A nanobody against octopus D-dopachrome decarboxylase

The starting design was a nanobody of 120 residues, modelled against D-dopachrome decarboxylase from octopus. Every structure here was computed, and every effect on binding is a prediction rather than a measurement.

Target sequence: MPICLLRTSLPRTGIPKAFEKHLSHKIAELLGKPIEKMSVIVHSDLAFCRAGSYDPAAFLEIRAIDVITASTTPKYTQVMVDYLSHNLSLPKERVYLQYVPLDKTHVGSGAP

Starting nanobody: QVQLQESGGGLVQPGGSLRLSCAASGSISKFGAIGWYRQDPGKGRELVALILLGDITIYAGSVKGRFTISRDNAKNTVYLEMSSLKPEDTAVYYCNAKDLSSELPLLEFWGQGTQVTVSS

Modelled complex:
Amino acid sequence: MPICLLRTSLPRTGIPKAFEKHLSHKIAELLGKPIEKMSVIVHSDLAFCRAGSYDPAAFLEIRAIDVITASTTPKYTQVMVDYLSHNLSLPKERVYLQYVPLDKTHVGSGAP
Amino acid sequence: QVQLQESGGGLVQPGGSLRLSCAASGSISKFGAIGWYRQDPGKGRELVALILLGDITIYAGSVKGRFTISRDNAKNTVYLEMSSLKPEDTAVYYCNAKDLSSELPLLEFWGQGTQVTVSS
Repeated sequence: MPICLLRTSLPRTGIPKAFEKHLSHKIAELLGKPIEKMSVIVHSDLAFCRAGSYDPAAFLEIRAIDVITASTTPKYTQVMVDYLSHNLSLPKERVYLQYVPLDKTHVGSGAP
Repeated sequence: QVQLQESGGGLVQPGGSLRLSCAASGSISKFGAIGWYRQDPGKGRELVALILLGDITIYAGSVKGRFTISRDNAKNTVYLEMSSLKPEDTAVYYCNAKDLSSELPLLEFWGQGTQVTVSS
């Protein structure tokens, strides 16, 4: 049950149409998780200060079971920084990643 | 479809200035992002500066404070004013326009590039 939160100061018009859907597929492929278990939320137009600057920026938080380790996250970051920088038109130095490993006993769903 | 044509490149000494222009064959006012990328031989294109709808500007950290992007929608032209040029700024500069109203893959248009060389 990956839960992904993209927070950005970009206006919605600076984000491609239906980016949540495409980001969901990209992260599912990256993590090797089924698309049916993906949740992606994009929050735009935020007041966002990073490194003392209000220049446009994006922060992606990825929460997932089993796939977040010291050996995997550097590779994920390389892929996702390139992807977000390209598709959101941001300098790579203004794209940030955070990973939160989840315990499967702490995740629930209403699906049968 | 839009065609983009860059001009204004050339050879300049360190500390010098250049103005790049990108003329579009059609309206630029509706593109979600338009501006400039640059490329060294054998490397990928890197963002230099973009101007978004609402005149929000984005600059690479390496050029901020030295380069200024602007656009003239009536002339369908985007400009890059480059000052305090450094040898590291030597590259082919490409104009790029992005239509962000459609889904991915990103619908974008590229010019053919103009060479900027900063050398003593």

Residues are numbered sequentially along each chain, not by an antibody scheme. The nanobody's CDR2 lay across target loops, with Leu50 against the target's Ser89, Ile56 against its Pro11, and Ile58 against its Pro56 and Pro91. From the framework, Leu47 met the target's Leu90 and Pro91, the Gly61 backbone hydrogen-bonded to its Glu93, and Lys64 formed a salt bridge with its Asp55.

In CDR3, Leu100 rested on the target's Gly14 and Pro16 and made a backbone-to-backbone hydrogen bond with its Lys17. The nanobody's Glu103 formed a salt bridge with the target's Lys21 and a hydrogen bond to its His22. Its Leu104 lay against the target's Pro16, Phe19, His22 and Asn87, and its Leu106 against the target's His86. Each variant was made from the current lead, initially this design, and compared with it.

1. The substitution I58L changed the CDR2 isoleucine that rested on the target's Pro56 and Pro91. Predicted binding was weaker, and the starting design stayed in place. Leucine kept the target's Pro56 but exchanged Pro91 for Leu90, while the nanobody's Glu108 gained a hydrogen bond to the target's His86. The two side chains are isomers, so the likely issue was where the chain branches.

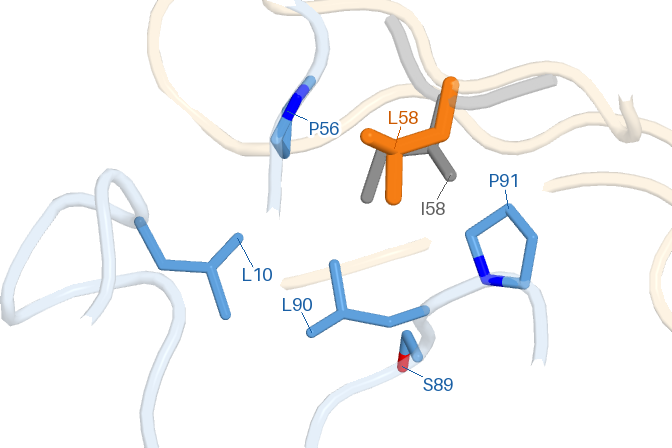
I58L near the target's Pro56, Leu90 and Pro91, with the old side chain in gray, the new one in orange and target residues in blue. Each close-up shows one of several predicted models, with close polar atoms joined by dashes; the text follows the consensus of the predictions, so the two can differ.

2. K98Y put an aromatic ring in place of a CDR3 lysine that only grazed the target's His86 and Ser89. Predicted affinity decreased sharply, and the variant was dropped. The model could not place it reliably, leaving no new contacts to interpret. The lysine's charge or flexibility may have mattered more than its light contact suggested.

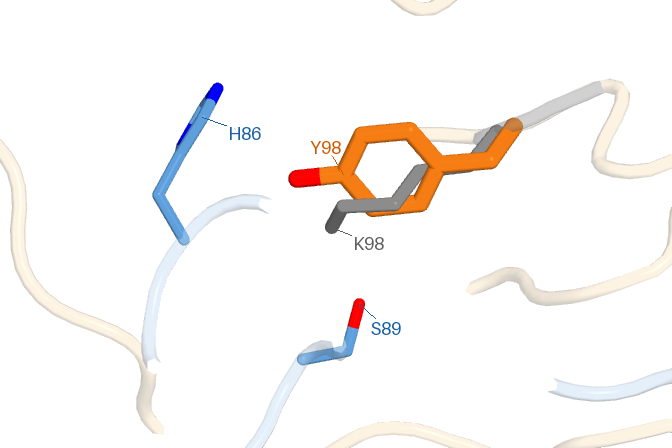
K98Y, shown with the target's His86 and Ser89.

3. K98L gave the same lysine, beside the target's His86 and Ser89, an aliphatic replacement. By the model, this variant was far less likely to bind, and lysine stayed. Again no trustworthy placement emerged. Ring bulk could not explain both results, which pointed to something both replacements lacked, plausibly a charged amine on a long, flexible chain.

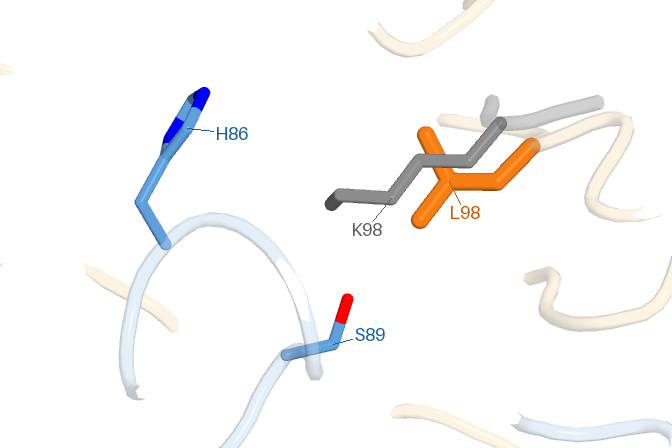
K98L beside the target's His86 and Ser89.

4. I58Y returned to the isoleucine on the target's Pro56 and Pro91. The substitution was computed to be unfavorable and was not kept. Tyrosine touched both prolines and the target's Leu90, and hydrogen-bonded to the backbone of its Ser89 and Leu90. However, the nanobody's Gly61 lost its bond to the target's Glu93. Taken with leucine, this suggested that isoleucine's compact, beta-branched shape seated the nanobody better.

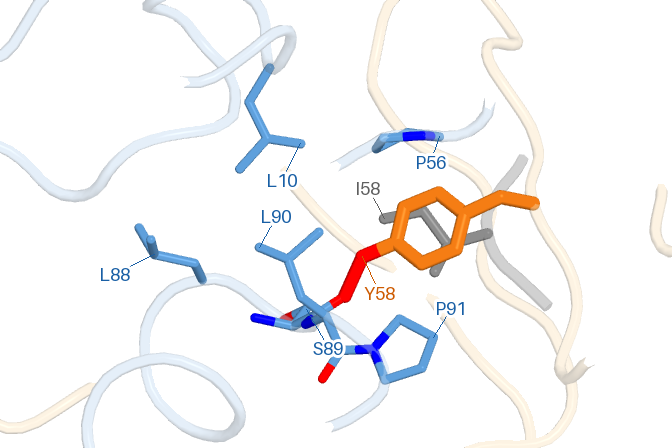
I58Y among the target's Pro56, Ser89, Leu90 and Pro91.

5. S101E lengthened and charged a CDR3 serine that brushed the target's Lys17. Predicted binding was stronger, and this variant became the current lead. Glutamate itself still only brushed that lysine. Elsewhere, the nanobody's Lys98 settled against the target's His86 and its Glu108 hydrogen-bonded to it, while its Leu106 lost that contact. The gain may have come indirectly, through a repositioned CDR3.

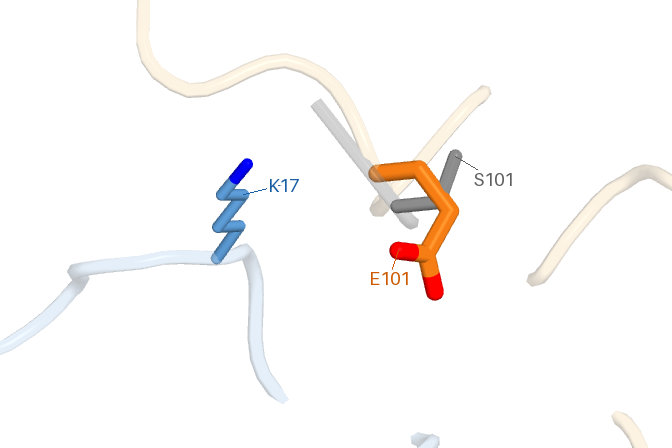
S101E next to the target's Lys17.

6. L104E replaced a CDR3 leucine that, in the current lead, made only marginal contact with the target's His22. Predicted affinity increased, so the lead now carried S101E+L104E. The glutamate remained marginal too, but its neighbors shifted. The nanobody's Glu103 moved its salt bridge from the target's Lys21 to Lys17 and stopped leaning on the target's Ala18 and His22. The nanobody's Pro105 came onto that histidine, and its Tyr37 reached the target's His86. A polar residue at this little-buried position perhaps let the loop settle better.

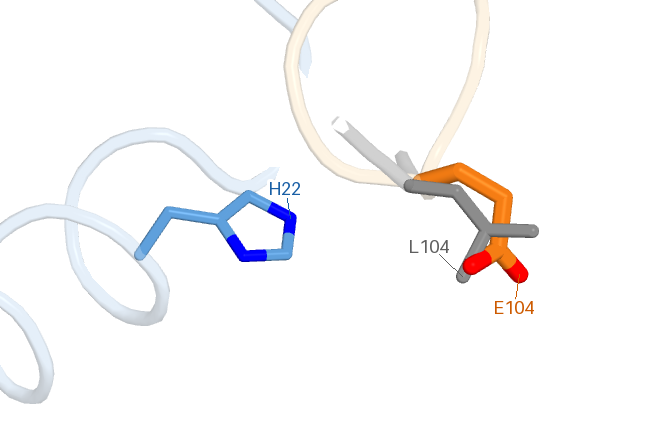
L104E near the target's His22.

7. E103D shortened the CDR3 glutamate that lay along the target's Lys17, formed a salt bridge with it, and hydrogen-bonded through the backbone to the target's His22. Predicted binding was essentially unchanged, and the lead kept glutamate. Aspartate preserved both polar links while giving up the packing. The charge seemed to count for more than the length.

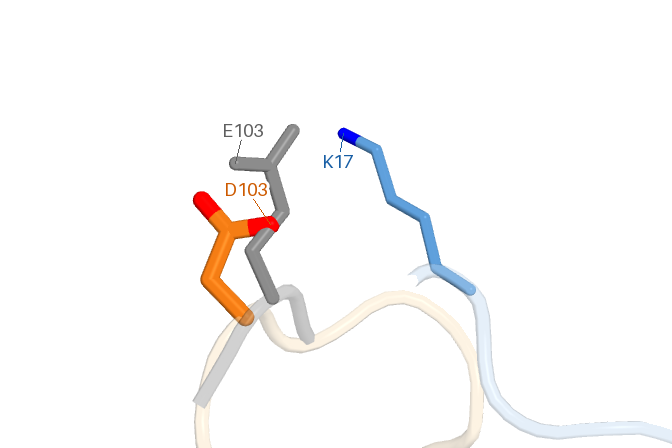
E103D with the target's Lys17.

8. L52N put an amide in place of a CDR2 leucine that lightly touched the target's Leu10, Gly14 and Ser89. The model rated this variant less likely to bind, and it was set aside. Asparagine held no lasting contact, although the nanobody's Leu47 gained one with the target's Pro91. Even loose hydrophobic cover was apparently useful here.

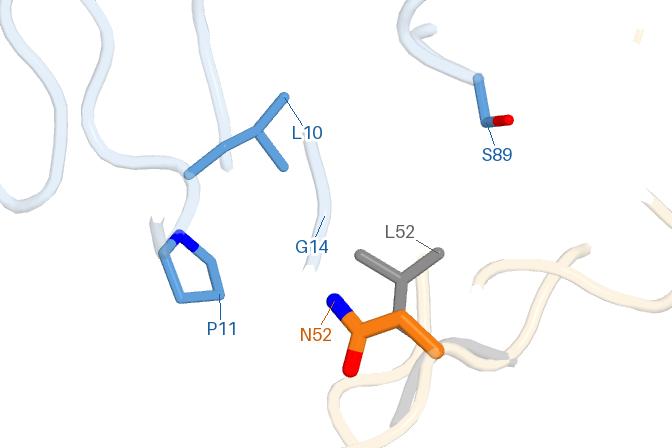
L52N facing the target's Leu10, Pro11, Gly14 and Ser89.

9. L50V trimmed the CDR2 leucine lying against the target's Ser89. This was computed to be favorable, and the current lead became L50V+S101E+L104E. Valine kept the serine contact, while the nanobody's Leu47 gained the target's Pro91 and its Leu52 gained the target's Pro11. The smaller side chain probably let its neighbors approach more closely.

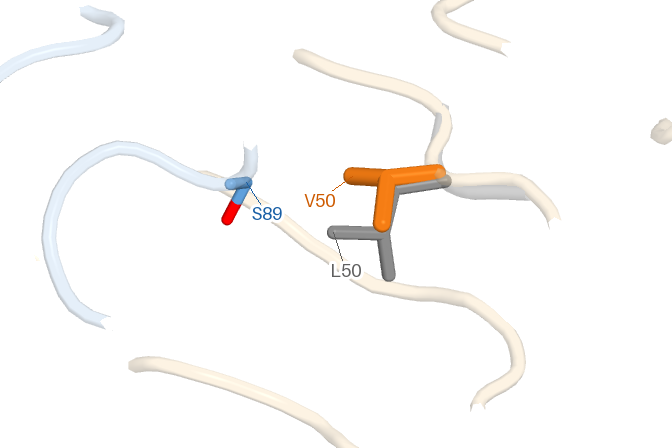
L50V against the target's Ser89.

10. L100E introduced a charge at the CDR3 leucine that covered the target's Gly14, Ile15 and Pro16 and paired its backbone with the target's Lys17. Predicted affinity fell, and leucine stayed. Glutamate retained those contacts and added a hydrogen bond to the backbone of the target's Ile15, but the nanobody's Leu52 left the target's Pro11. The new bond may not have repaid the cost of drawing a carboxylate out of water onto a largely nonpolar patch.

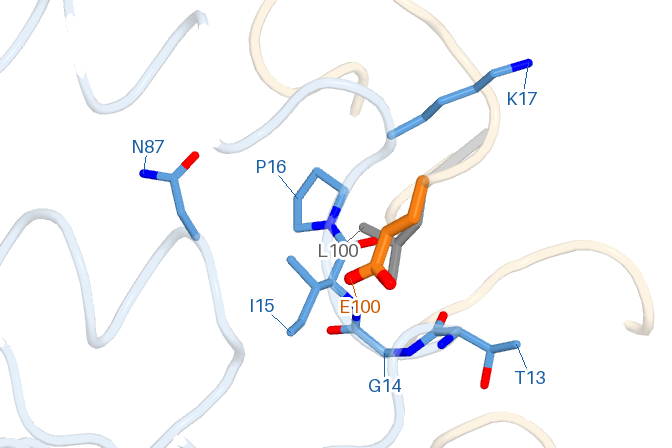
L100E along the target's Gly14, Ile15, Pro16 and Lys17.

11. I56V removed a methyl group from the CDR2 isoleucine resting on the target's Pro11. The substitution was computed to be neutral and was not carried forward. Valine lost that contact and merely skimmed the target's Pro56. The original contact therefore seemed to contribute little, perhaps because the nanobody's Leu52 also covered that proline.

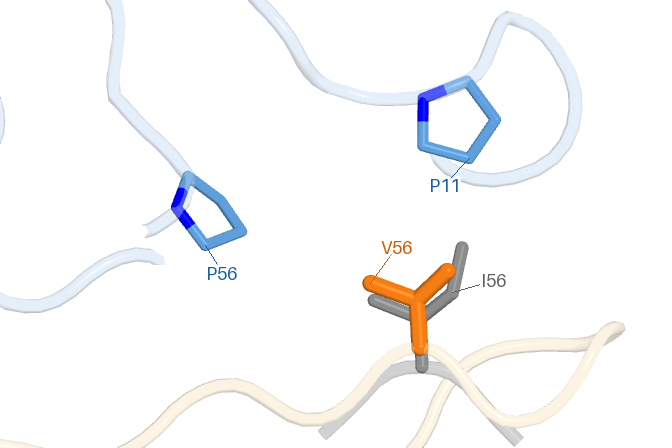
I56V with the target's Pro11 and Pro56.

12. E108I made a hydrophobic residue of the CDR3 glutamate that touched and hydrogen-bonded to the target's His86. Predicted binding weakened, so the lead stood. Isoleucine still touched the histidine but could not supply the bond. Other contacts shuffled: the nanobody's Lys98 gained the target's Asn87, for example, while its Pro105 left the target's His22 and its Leu106 left the target's His86. The histidine probably preferred a polar partner here.

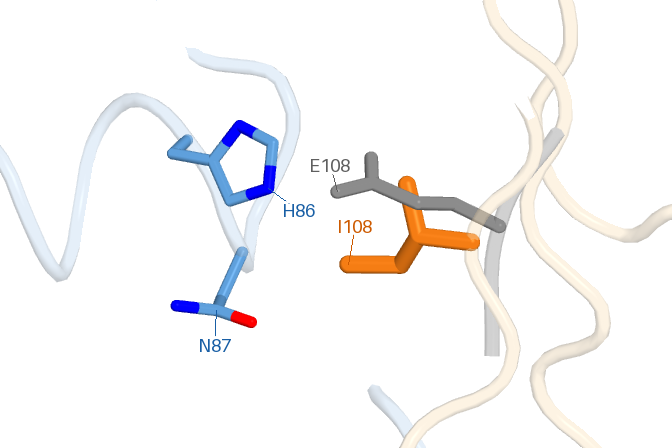
E108I beside the target's His86 and Asn87.

13. I58L was tried again in the current lead, where the isoleucine now touched the target's Pro56, Leu90 and Pro91. Predicted affinity decreased, and isoleucine was retained. Leucine held only the target's Pro56, and the nanobody's Leu52 lost the target's Pro11. Seeing the same outcome in two backgrounds supported a preference for isoleucine's shape.

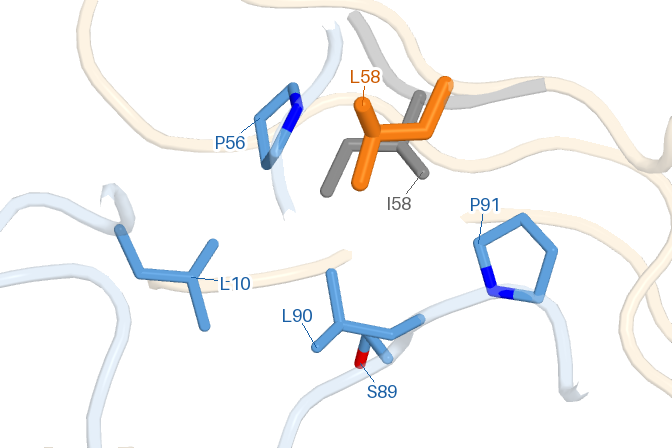
I58L in the current lead, with the target's Pro56, Leu90 and Pro91.

14. A33D placed a carboxylate at a CDR1 alanine that was just within reach of the target's Ser89. The variant was less likely to bind, by the model, and was discarded. Aspartate hydrogen-bonded to the serine, but the nanobody's Leu47 lost that serine and its Ile58 lost the target's Leu90. The larger, charged group may have pushed these hydrophobic contacts apart.

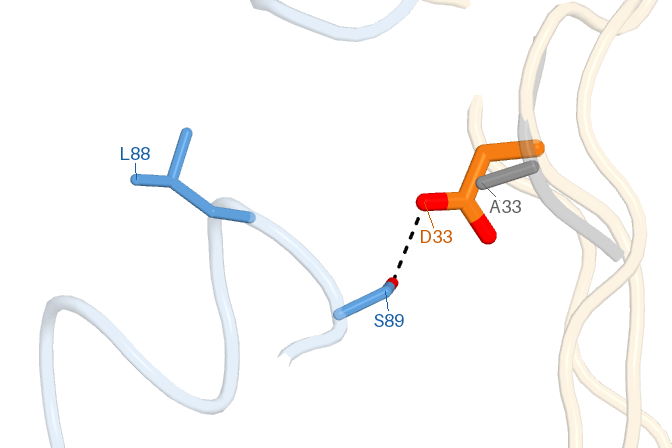
A33D near the target's Leu88 and Ser89.

15. L107I rearranged the branching of a CDR3 leucine that had no persistent contact with the target. Predicted affinity stayed about level, and the lead was unchanged. Isoleucine was equally uninvolved. The nanobody's Glu104 gained a backbone hydrogen bond to the target's His22, while its Leu106 lost the target's His86. A conservative swap away from the interface presumably had little to disturb.

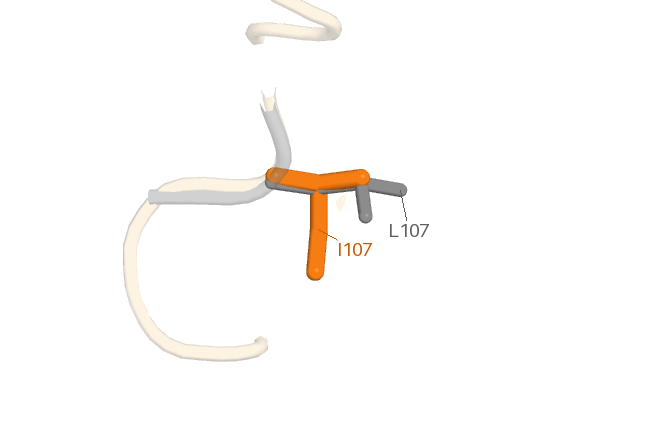
L107I, with no target residue close enough to be drawn.

16. Y59F removed the hydroxyl from a CDR2 tyrosine in glancing contact with the target's Pro91. By the model, the variant was about as likely to bind, and tyrosine stayed. Phenylalanine made the same faint contact, though the nanobody's Leu47 lost the target's Pro91 and its Leu106 lost the target's His86. The hydroxyl appeared dispensable.

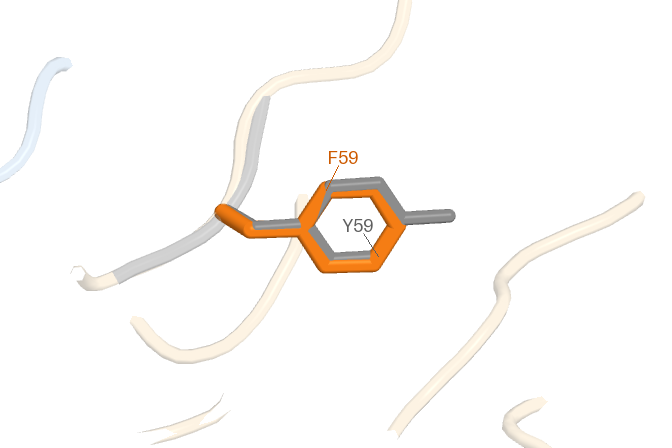
Y59F, with no target residue near enough to appear.

17. L52P put proline at the CDR2 leucine that now lay on the target's Pro11. The change was computed to be unfavorable and was rejected. Proline made no stable contact, and the nanobody's Ile58 lost the target's Leu90. Like asparagine, it probably lacked leucine's hydrophobic reach, and it may also have constrained the backbone.

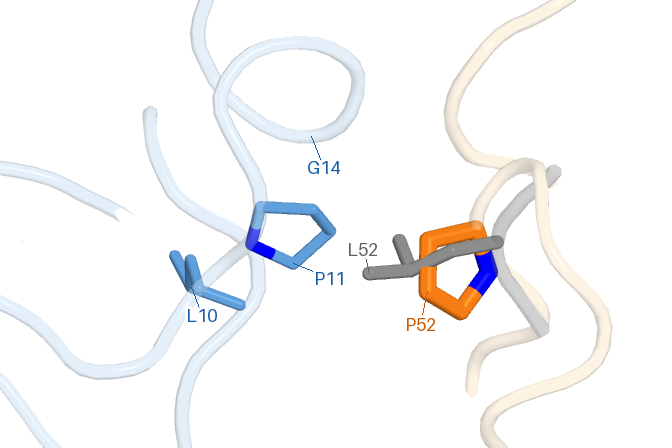
L52P opposite the target's Leu10, Pro11 and Gly14.

18. E101Q neutralized the CDR3 glutamate at the fringe of the target's Lys17. Predicted binding hardly changed, and the lead kept glutamate. Glutamine touched the lysine just as lightly. Charge was therefore unlikely to explain the earlier gain over serine. A longer polar side chain seemed sufficient, though the contacts did not show why.

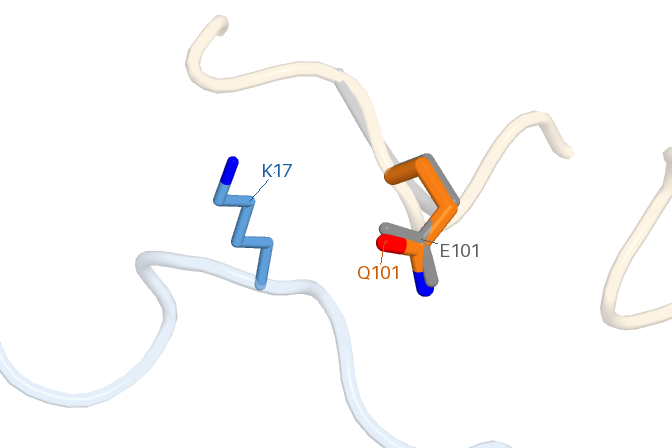
E101Q alongside the target's Lys17.

The best design overall was L50V+S101E+L104E. Its predicted binding was much stronger than that of the starting design, and the model placed its interface with confidence.

Final nanobody: QVQLQESGGGLVQPGGSLRLSCAASGSISKFGAIGWYRQDPGKGRELVAVILLGDITIYAGSVKGRFTISRDNAKNTVYLEMSSLKPEDTAVYYCNAKDLESEEPLLEFWGQGTQVTVSS

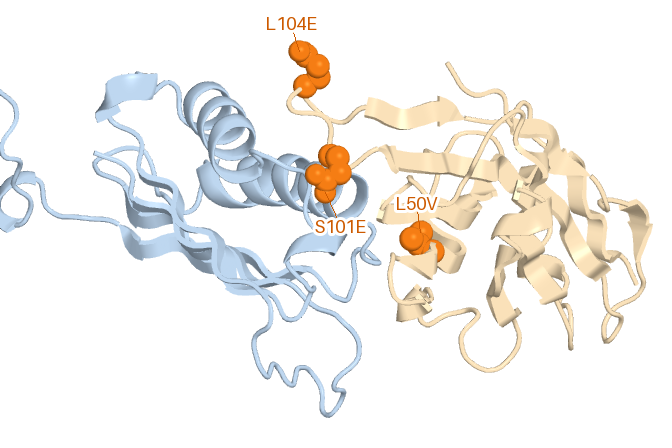
The whole final complex, with the target in pale blue, the nanobody in pale orange and the side chains that differ from the start as orange spheres.

What did this target want from a binder? On its proline-rich loops, the predictions favored well-fitted hydrophobic side chains: Ile58 against the target's Pro56, Leu90 and Pro91, Leu52 on its Pro11, a small Val50 at its Ser89, and Leu100 across its Gly14 to Pro16. The framework's Leu47, Gly61 and Lys64 supported this face but were never varied.

Around the target's His86, the predictions favored polar partners. The nanobody's Lys98 ended up hydrogen-bonded to that residue's backbone and to the target's Ser89, and its Glu108 bonded to the histidine, with its Tyr37, Leu106 and Trp110 close around. Either acid at nanobody position 103 suited the target's Lys17. Long polar residues were favored at positions 101 and 104, apparently indirectly, while 56, 59 and 107 tolerated conservative swaps.

The predictions argued most strongly against hydrophobic replacements for the nanobody's Lys98. They also disfavored reshaping its Ile58, shortening its Leu52, making its Glu108 hydrophobic, and putting acids at positions 33 or 100. A new hydrogen bond did not improve predicted binding at positions 33, 58 or 100, where it came with the loss of existing contacts elsewhere.